A tryptophan on a helix of the DUF3077 domain-containing protein, with a methionine and a tyrosine nearby, is the landmark of the largely helical site considered here. The binder is a nanobody. All structures and binding effects described are computed, and none is measured.

The target: MSKETGKTVGVVDFIRSEQSPTGLFRIAPGVPCDYALEQASTVLGCVHKLIQAGLLDEDGEMMWAAYFLCEFAKSIVDDVGLGMQKA

The starting nanobody: QVQLQESGGGLVQPGGSLRLSCAASGRISSNSLASWFRQAPGKEREFVAVAVGRSGLTFYADSVQGRFTVSRDDAKNTVYLQMNSLKPEDTAVYYCAIFRLLGRGDLSRYWGQGTQVTVSS

Predicted complex (target, then binder):
């Protein structure tokens, strides 16, 4: 622990379109929140590099990658928030 | 097809604040990147801030982190840049840019004409 860590709930989905309001991906339930947050932090570090380069070069693939990774990171944080319940 | 117009620039003393606005002539889609760039005299244009998609996650250049806040109001088709604790090195023409992500890695690019910000005693 140190003490108890919550687990992801697995209800947050992401990557939607007008044809599919249900997200293409969903956070897996039961993942330790400390681990999930570590992954979100790593993903945001990747976005930081990609978004700067993508915007400067107007590179559509880099911008798409940054956009997807933002959805991943945000979804992890939101689901972790739900899983961090305390007695 | 989308036209962008910045406003809110001007002369301000060091330590002051300004709020820039970027009005779009059409809807800013939820999967767009709404960004601010700046260009100082004799320098290349540089990234300042971006608000990414519907999530509202924001990213900043190291030189402005903690002092600037980008936001978007999609109902008003407007992007904002709140600039606090301004320094002389923030002096530049500030440009709004919106990149609408399309399928298969394509995108549409919209740039404003720029607004001057001068930070000087």
């Amino acid at each position: 622990m140190s003490k108890e860590t919550g687990k992801t709930v697995g209800v947050v989905d992401f990557i939607r379109s007008e044809q599919s309001p249900t997200g293409l991906f969903r956070i897996a339930p039961g993942v330790p929140c400390d681990y999930a947050l570590e992954q979100a932090s790593t993903v945001l570090g990747c976005v930081h590099k990609l978004i700067q380069a993508g915007l400067l070069d107007e590179d559509g693939e880099m911008m798409w990658a940054a956009y997807f990774l933002c959805e991943f990171a945000k979804s992890i944080v939101d689901d972790v928030g739900l899983g961090m319940q305390k007695a | 097809q989308v036209q962008l117009q910045e406003s809110g620039g001007g002369l301000v003393q060091p330590g002051g604040s300004l709020r820039l606005s970027c009005a779009a002539s059409g809807r800013i889609s939820s999967n767009s990147l709404a960004s601010w760039f700046r260009q100082a005299p004799g320098k290349e244009r540089e990234f300042v801030a971006v608000a990414v998609g519907r999530s509202g996650l924001t990213f900043y250049a190291d030189s402005v982190q903690g002092r600037f806040t980008v936001s978007r109001d999609d109902a008003k088709n407007t992007v904002y840049l709140q600039m606090n604790s301004l320094k002389p090195e923030d002096t530049a023409v500030y440009y709004c840019a919106i990149f609408r992500l399309l399928g298969r890695g394509d995108l549409s690019r919209y740039w404003g004409q720029g607004t001057q910000v001068t930070v000087s005693s």

Numbering runs sequentially along each chain and follows no antibody scheme. Every change is to the binder, and each trial starts from the incumbent, the best design so far.

Trial 1 combines p.Ser35Tyr in CDR1 with p.Leu57Ile and p.Phe59Gln in CDR2. Ser35 grazes target Leu55, Leu57 meets target Cys70, and Phe59 sits among target Leu44, Val47, His48, Ile51 and Cys70. Given these changes, predicted binding drops sharply. No reliable pose emerges, plausibly because polar glutamine is a poor substitute for a ring in that mostly hydrophobic patch.

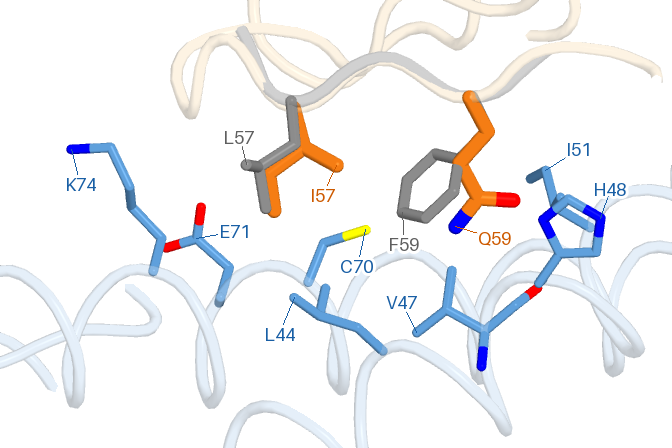
Changes p.Phe59Gln and p.Leu57Ile, overlaid on the earlier pose near target Leu44, Ile51 and Cys70, with old side chains gray, new ones orange and target residues blue. These views use one predicted model apiece and draw its polar contacts as dashes; the text goes by what most predictions agree on, which may be fewer bonds.

Trial 2 makes p.Ser55Pro in CDR2 and p.Leu107Pro in CDR3, whose old residues touch target Lys74 and Met63 respectively. Under these changes, modelled affinity moves far downward. The binder cannot be placed with confidence; proline restricts the backbone and may distort either loop.

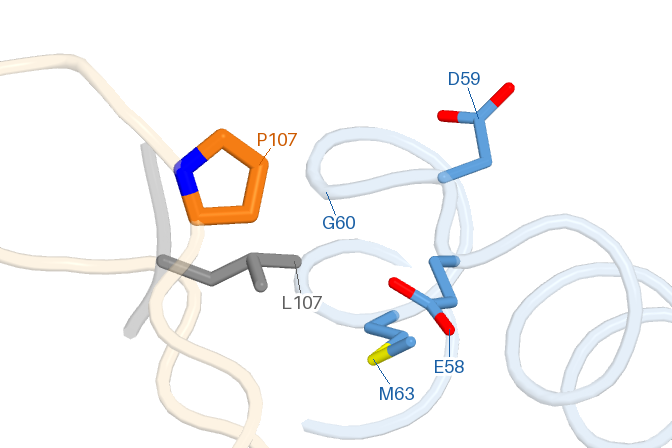
Change p.Leu107Pro, overlaid on the earlier pose beside target Glu58, Gly60 and Met63.

Trial 3 pairs p.Val50Ile, at a CDR2 contact with target Leu55, with p.Phe59Gln. With this pair, predicted affinity falls steeply. The pose is uncertain, and loss of the Phe59 ring is again a suspect, though not an isolated one.

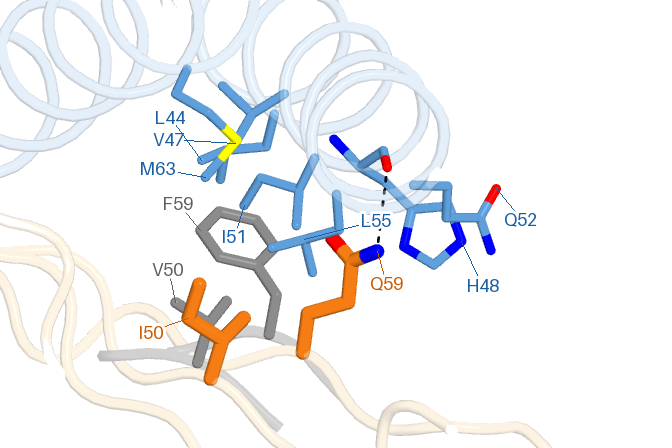
Changes p.Phe59Gln and p.Val50Ile with target His48, Ile51 and Leu55.

Trial 4 alters CDR1 with p.Asn31Leu and p.Leu33Phe. Asn31 rests on target Tyr67, and Leu33 on target Ile51 and Met63. This binder is predicted to outbind the incumbent, and both changes carry forward. Leu31 now reaches target Trp64 too, Phe33 adds target Leu55, Ala66 and Tyr67, and framework Phe37 picks up target Leu56. The pair probably buries more of this nonpolar face.

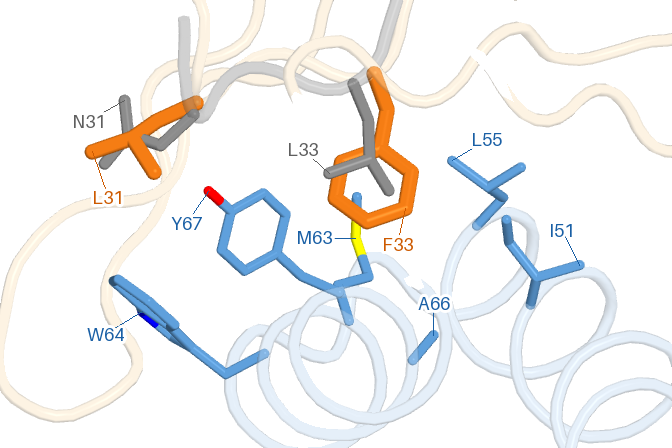
Changes p.Leu33Phe and p.Asn31Leu with target Met63, Trp64 and Tyr67.

Trial 5 alters CDR3 with p.Phe99Ser and p.Leu101Asn. Phe99 covers target Leu55, Glu58 and Met63, while Leu101 lies against target Met63, Trp64 and Tyr67. What the variant does to computed binding is reduce it greatly. No dependable pose results, likely because small polar groups cannot replace the hydrophobic cover around target Met63.

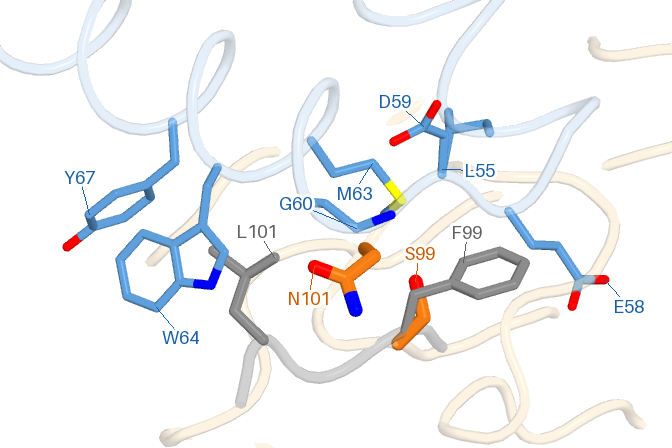
Changes p.Leu101Asn and p.Phe99Ser, overlaid on the earlier pose near target Leu55, Met63 and Trp64.

Trial 6 combines p.Ser55Gly, p.Phe99His and p.Leu107Val. In the incumbent, Ser55 touches target Cys70 and Lys74, and Phe99 and Leu107 share target Glu58 and Met63. In summary, a predicted setback. Gly55 only brushes target Lys74, His99 and Val107 both lose target Glu58, and binder Phe37 leaves target Leu55. Smaller side chains seem to loosen the fit.

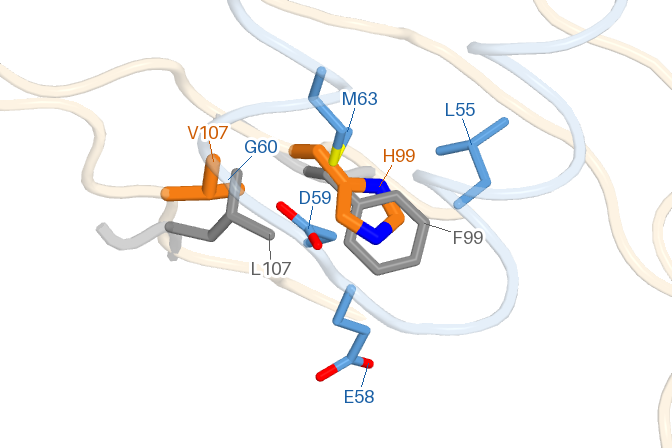
Changes p.Phe99His and p.Leu107Val with target Leu55, Glu58 and Met63.

Trial 7 makes p.Leu57Met, beside target Cys70, and p.Leu101Tyr, against target Met63, Trp64 and Tyr67. Given both, expected binding drops heavily. Met57 adds target Leu44, Ala73 and Lys74, but Tyr101 trades target Met63 and Tyr67 for Gly60, and binder Leu102 loses its backbone hydrogen bond to target Trp64. The bulky ring may displace CDR3.

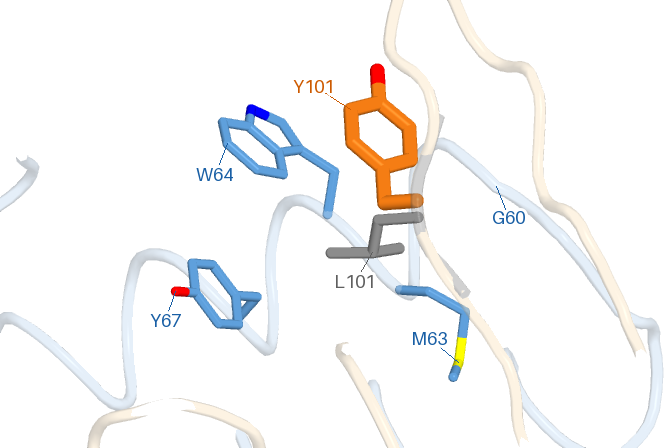
Change p.Leu101Tyr with target Gly60, Met63, Trp64 and Tyr67.

Trial 8 brings p.Phe59His to the patch around target Val47, and p.Leu101Ile and p.Leu107Arg to contacts with target Met63. Under these changes, predicted affinity moves steeply downward. Without a trustworthy pose, added polarity and altered branching are only possible causes.

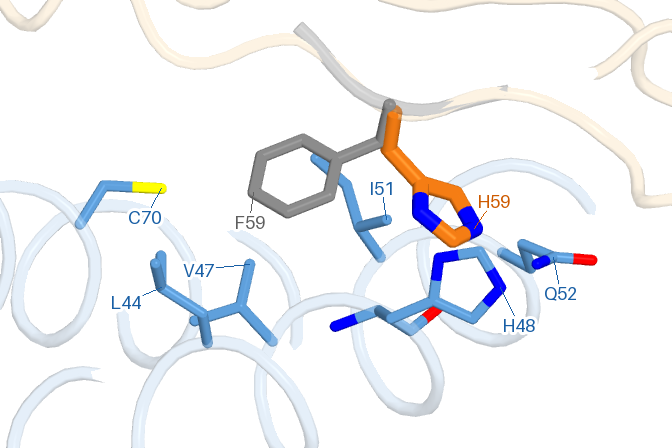
Change p.Phe59His, overlaid on the earlier pose among target Val47, His48 and Ile51.

Trial 9 joins p.Val50Ile to p.Leu102Phe. Val50 now touches target Ile51 and Leu55, and the Leu102 backbone bonds to target Trp64. With these changes, computed affinity falls a long way. No pose is convincing. Both variants containing Ile50 fare badly, which suggests crowding, but neither tests it alone.

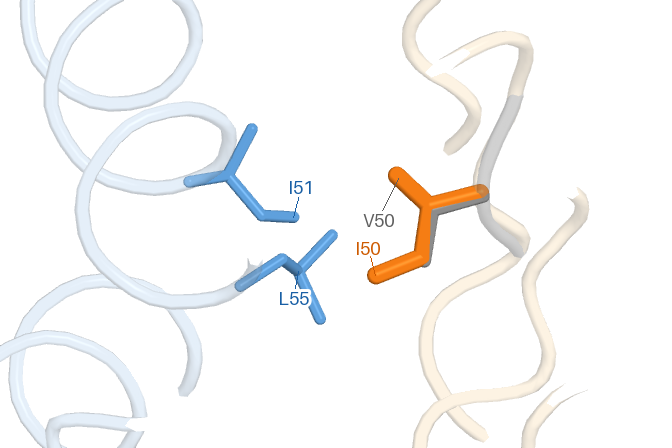
Change p.Val50Ile, overlaid on the earlier pose beside target Ile51 and Leu55.

Trial 10 makes p.Leu101Arg, in the cluster around target Trp64, and p.Arg109Ser, at a CDR3 salt bridge to target Glu58. This binder is predicted to underperform the incumbent by a wide margin. Ser109 hydrogen-bonds to target Glu58 instead, Arg101 and Phe99 lose target Met63, and Leu31 loses target Trp64. A charge probably disrupts this hydrophobic cluster.

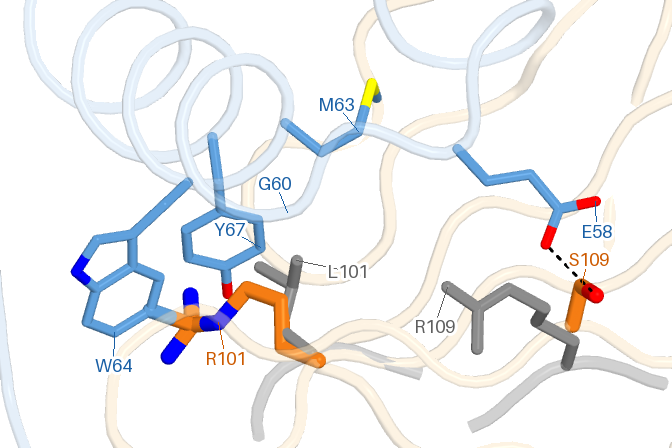
Changes p.Leu101Arg and p.Arg109Ser with target Glu58, Met63 and Trp64.

Trial 11 repeats p.Leu101Arg and p.Arg109Ser and adds p.Leu57Ser, at the contact with target Cys70. The effect on modelled binding is to reduce it severely. Now the pose itself is unresolved, perhaps because CDR2 also gives up nonpolar surface.

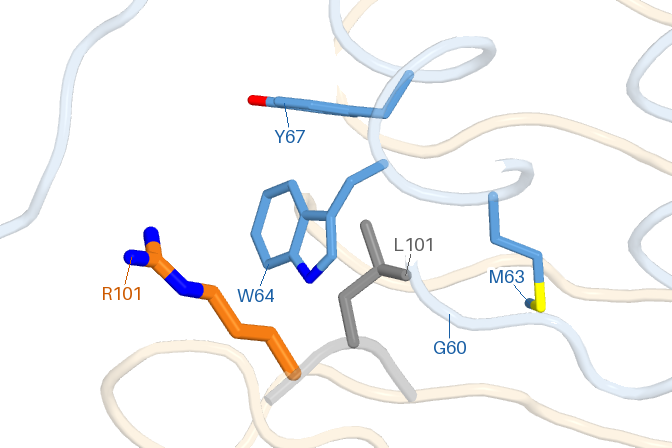
Change p.Leu101Arg with target Met63, Trp64 and Tyr67.

Trial 12 couples p.Leu101Arg with p.Arg54Ser in CDR2, where Arg54 lies along target Tyr67 and Glu71. In summary, a large predicted setback, with no credible pose. Arg109 is intact here, so Arg101 looks like the shared liability of these last three variants.

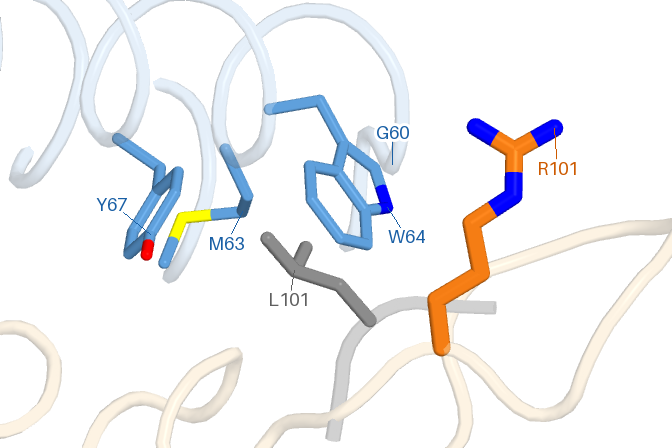
Change p.Leu101Arg beside target Gly60, Met63, Trp64 and Tyr67.

Trial 13 makes p.Arg54His, next to target Tyr67 and Glu71, and p.Leu57Trp, where leucine reaches target Cys70. Given this pair, predicted binding rises, and the variant becomes the incumbent. His54 hydrogen-bonds to target Glu71. Trp57 spreads over target Leu44, Cys70, Ala73, Lys74 and Val77 and hydrogen-bonds to the backbone of that cysteine. An indole offers both a broad face and an NH donor, and the new contacts apparently outweigh Phe33 leaving target Leu55 and Phe99 leaving target Met63.

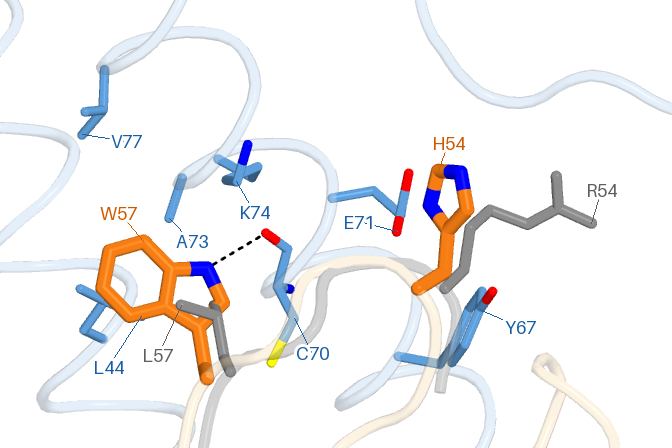
Changes p.Leu57Trp and p.Arg54His with target Leu44, Cys70, Glu71 and Lys74.

Trial 14 combines p.Val52Ile in CDR2 with p.Gly105Arg in CDR3. Val52 sits against target Tyr67 and Cys70, while Gly105 skims target Gly60, Glu61 and Trp64. Under these changes, expected affinity moves downward. Arg105 forms a salt bridge with target Glu61, and other contacts appear, but Ile52 abandons valine's partners for target Ile51. That shift may be costly, although the contacts do not clearly explain the result.

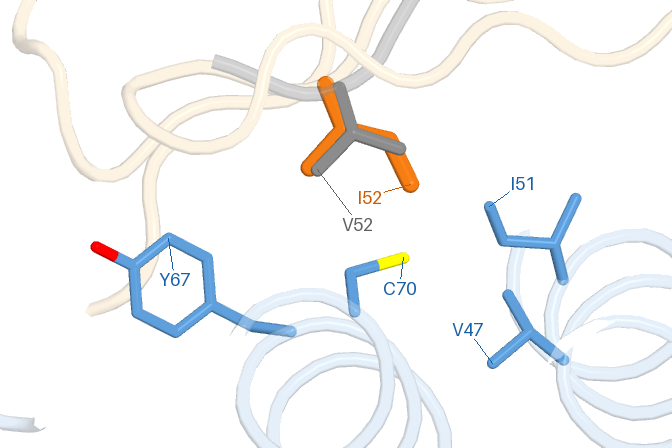
Change p.Val52Ile with target Ile51, Tyr67 and Cys70.

Trial 15 makes p.Phe59Ala, at the patch around target Val47, with p.Leu101Phe and p.Leu102Tyr, where both leucines engage target Trp64. With these changes, predicted affinity falls drastically. No firm pose is found; alanine could leave a cavity while the new rings crowd CDR3.

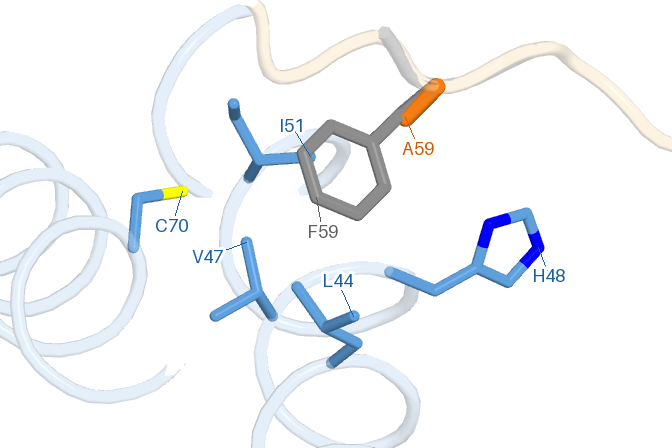
Change p.Phe59Ala, overlaid on the earlier pose among target Leu44, Val47 and Ile51.

Trial 16 alters CDR3 with p.Asp106Gly, p.Leu107Ile and p.Arg109Ser. Asp106 hardly reaches target Trp64, Leu107 contacts target Glu58, Gly60 and Met63, and Arg109 pairs with target Glu58. This binder is computed to outbind the incumbent and replaces it. The Gly106 backbone hydrogen-bonds to target Trp64, Ile107 keeps leucine's partners, and Ser109 hydrogen-bonds to target Glu58. Binder Phe33 shifts from target Ile51 to Leu55 and Ala66. Glycine's flexibility may let the loop settle; no single change can be credited, but the salt bridge appears dispensable in this setting.

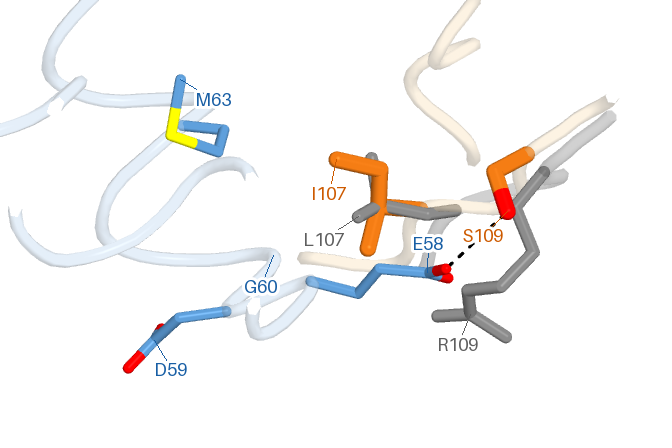
Changes p.Leu107Ile and p.Arg109Ser with target Glu58, Gly60 and Met63.

Trial 17 makes p.Leu31Asp and p.Trp57Ser. Leu31 touches target Trp64 and Tyr67, and Trp57 covers the surface around target Cys70 and Ala73. What this variant does to predicted binding is reduce it sharply. Asp31 loses target Trp64, Ser57 scarcely meets target Leu44 and Cys70, and binder Ser30 loses a backbone hydrogen bond to target Tyr67. A new backbone bond from Gly105 to target Glu61 seemingly cannot repay the lost packing.

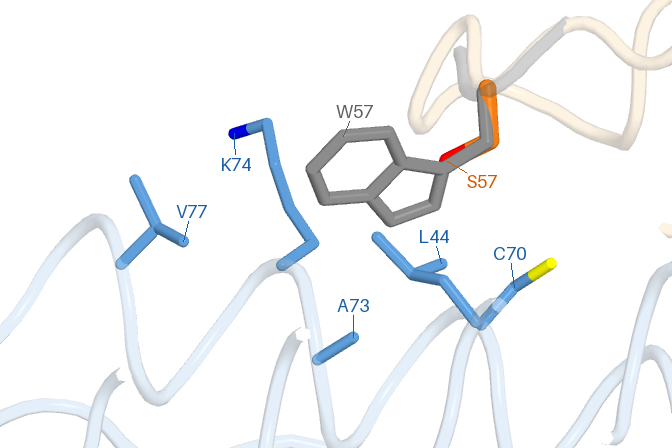
Change p.Trp57Ser with target Leu44, Cys70, Ala73 and Val77.

The best design overall comes from trial 16 and is predicted to bind far better than the start, with a confidently modelled interface. It carries p.Asn31Leu, p.Leu33Phe, p.Arg54His, p.Leu57Trp, p.Asp106Gly, p.Leu107Ile and p.Arg109Ser.

Its sequence: QVQLQESGGGLVQPGGSLRLSCAASGRISSLSFASWFRQAPGKEREFVAVAVGHSGWTFYADSVQGRFTVSRDDAKNTVYLQMNSLKPEDTAVYYCAIFRLLGRGGISSYWGQGTQVTVSS

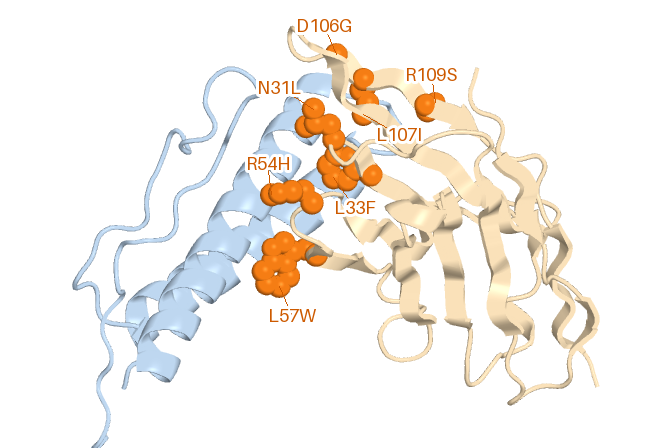
The final complex, target pale blue and binder pale orange, with side chains that differ from the start as orange spheres.

For this target, the predictions favor broad, closely fitted hydrophobic cover. On the binder, that means aromatic Trp57 and Phe59 around target Leu44 and Cys70, and Leu31, Phe33 and Leu101 across target Met63, Trp64 and Tyr67. Phe99 and framework Phe37 and Phe47 cover target Leu55, while leucine or isoleucine at binder position 107 meets target Met63. The favored polar contacts are hydrogen bonds from His54 to target Glu71, from Ser109 to target Glu58, and between the CDR3 backbone and target Trp64.

The predictions disfavor small or polar replacements at binder positions 57, 59 and 99, aspartate at 31, charge or rings at 101, isoleucine for valine at 50 and 52, and proline at 55 or 107. Because the changes always come in groups, each preference is an inference, and the best supported is to keep Phe59 and Leu101.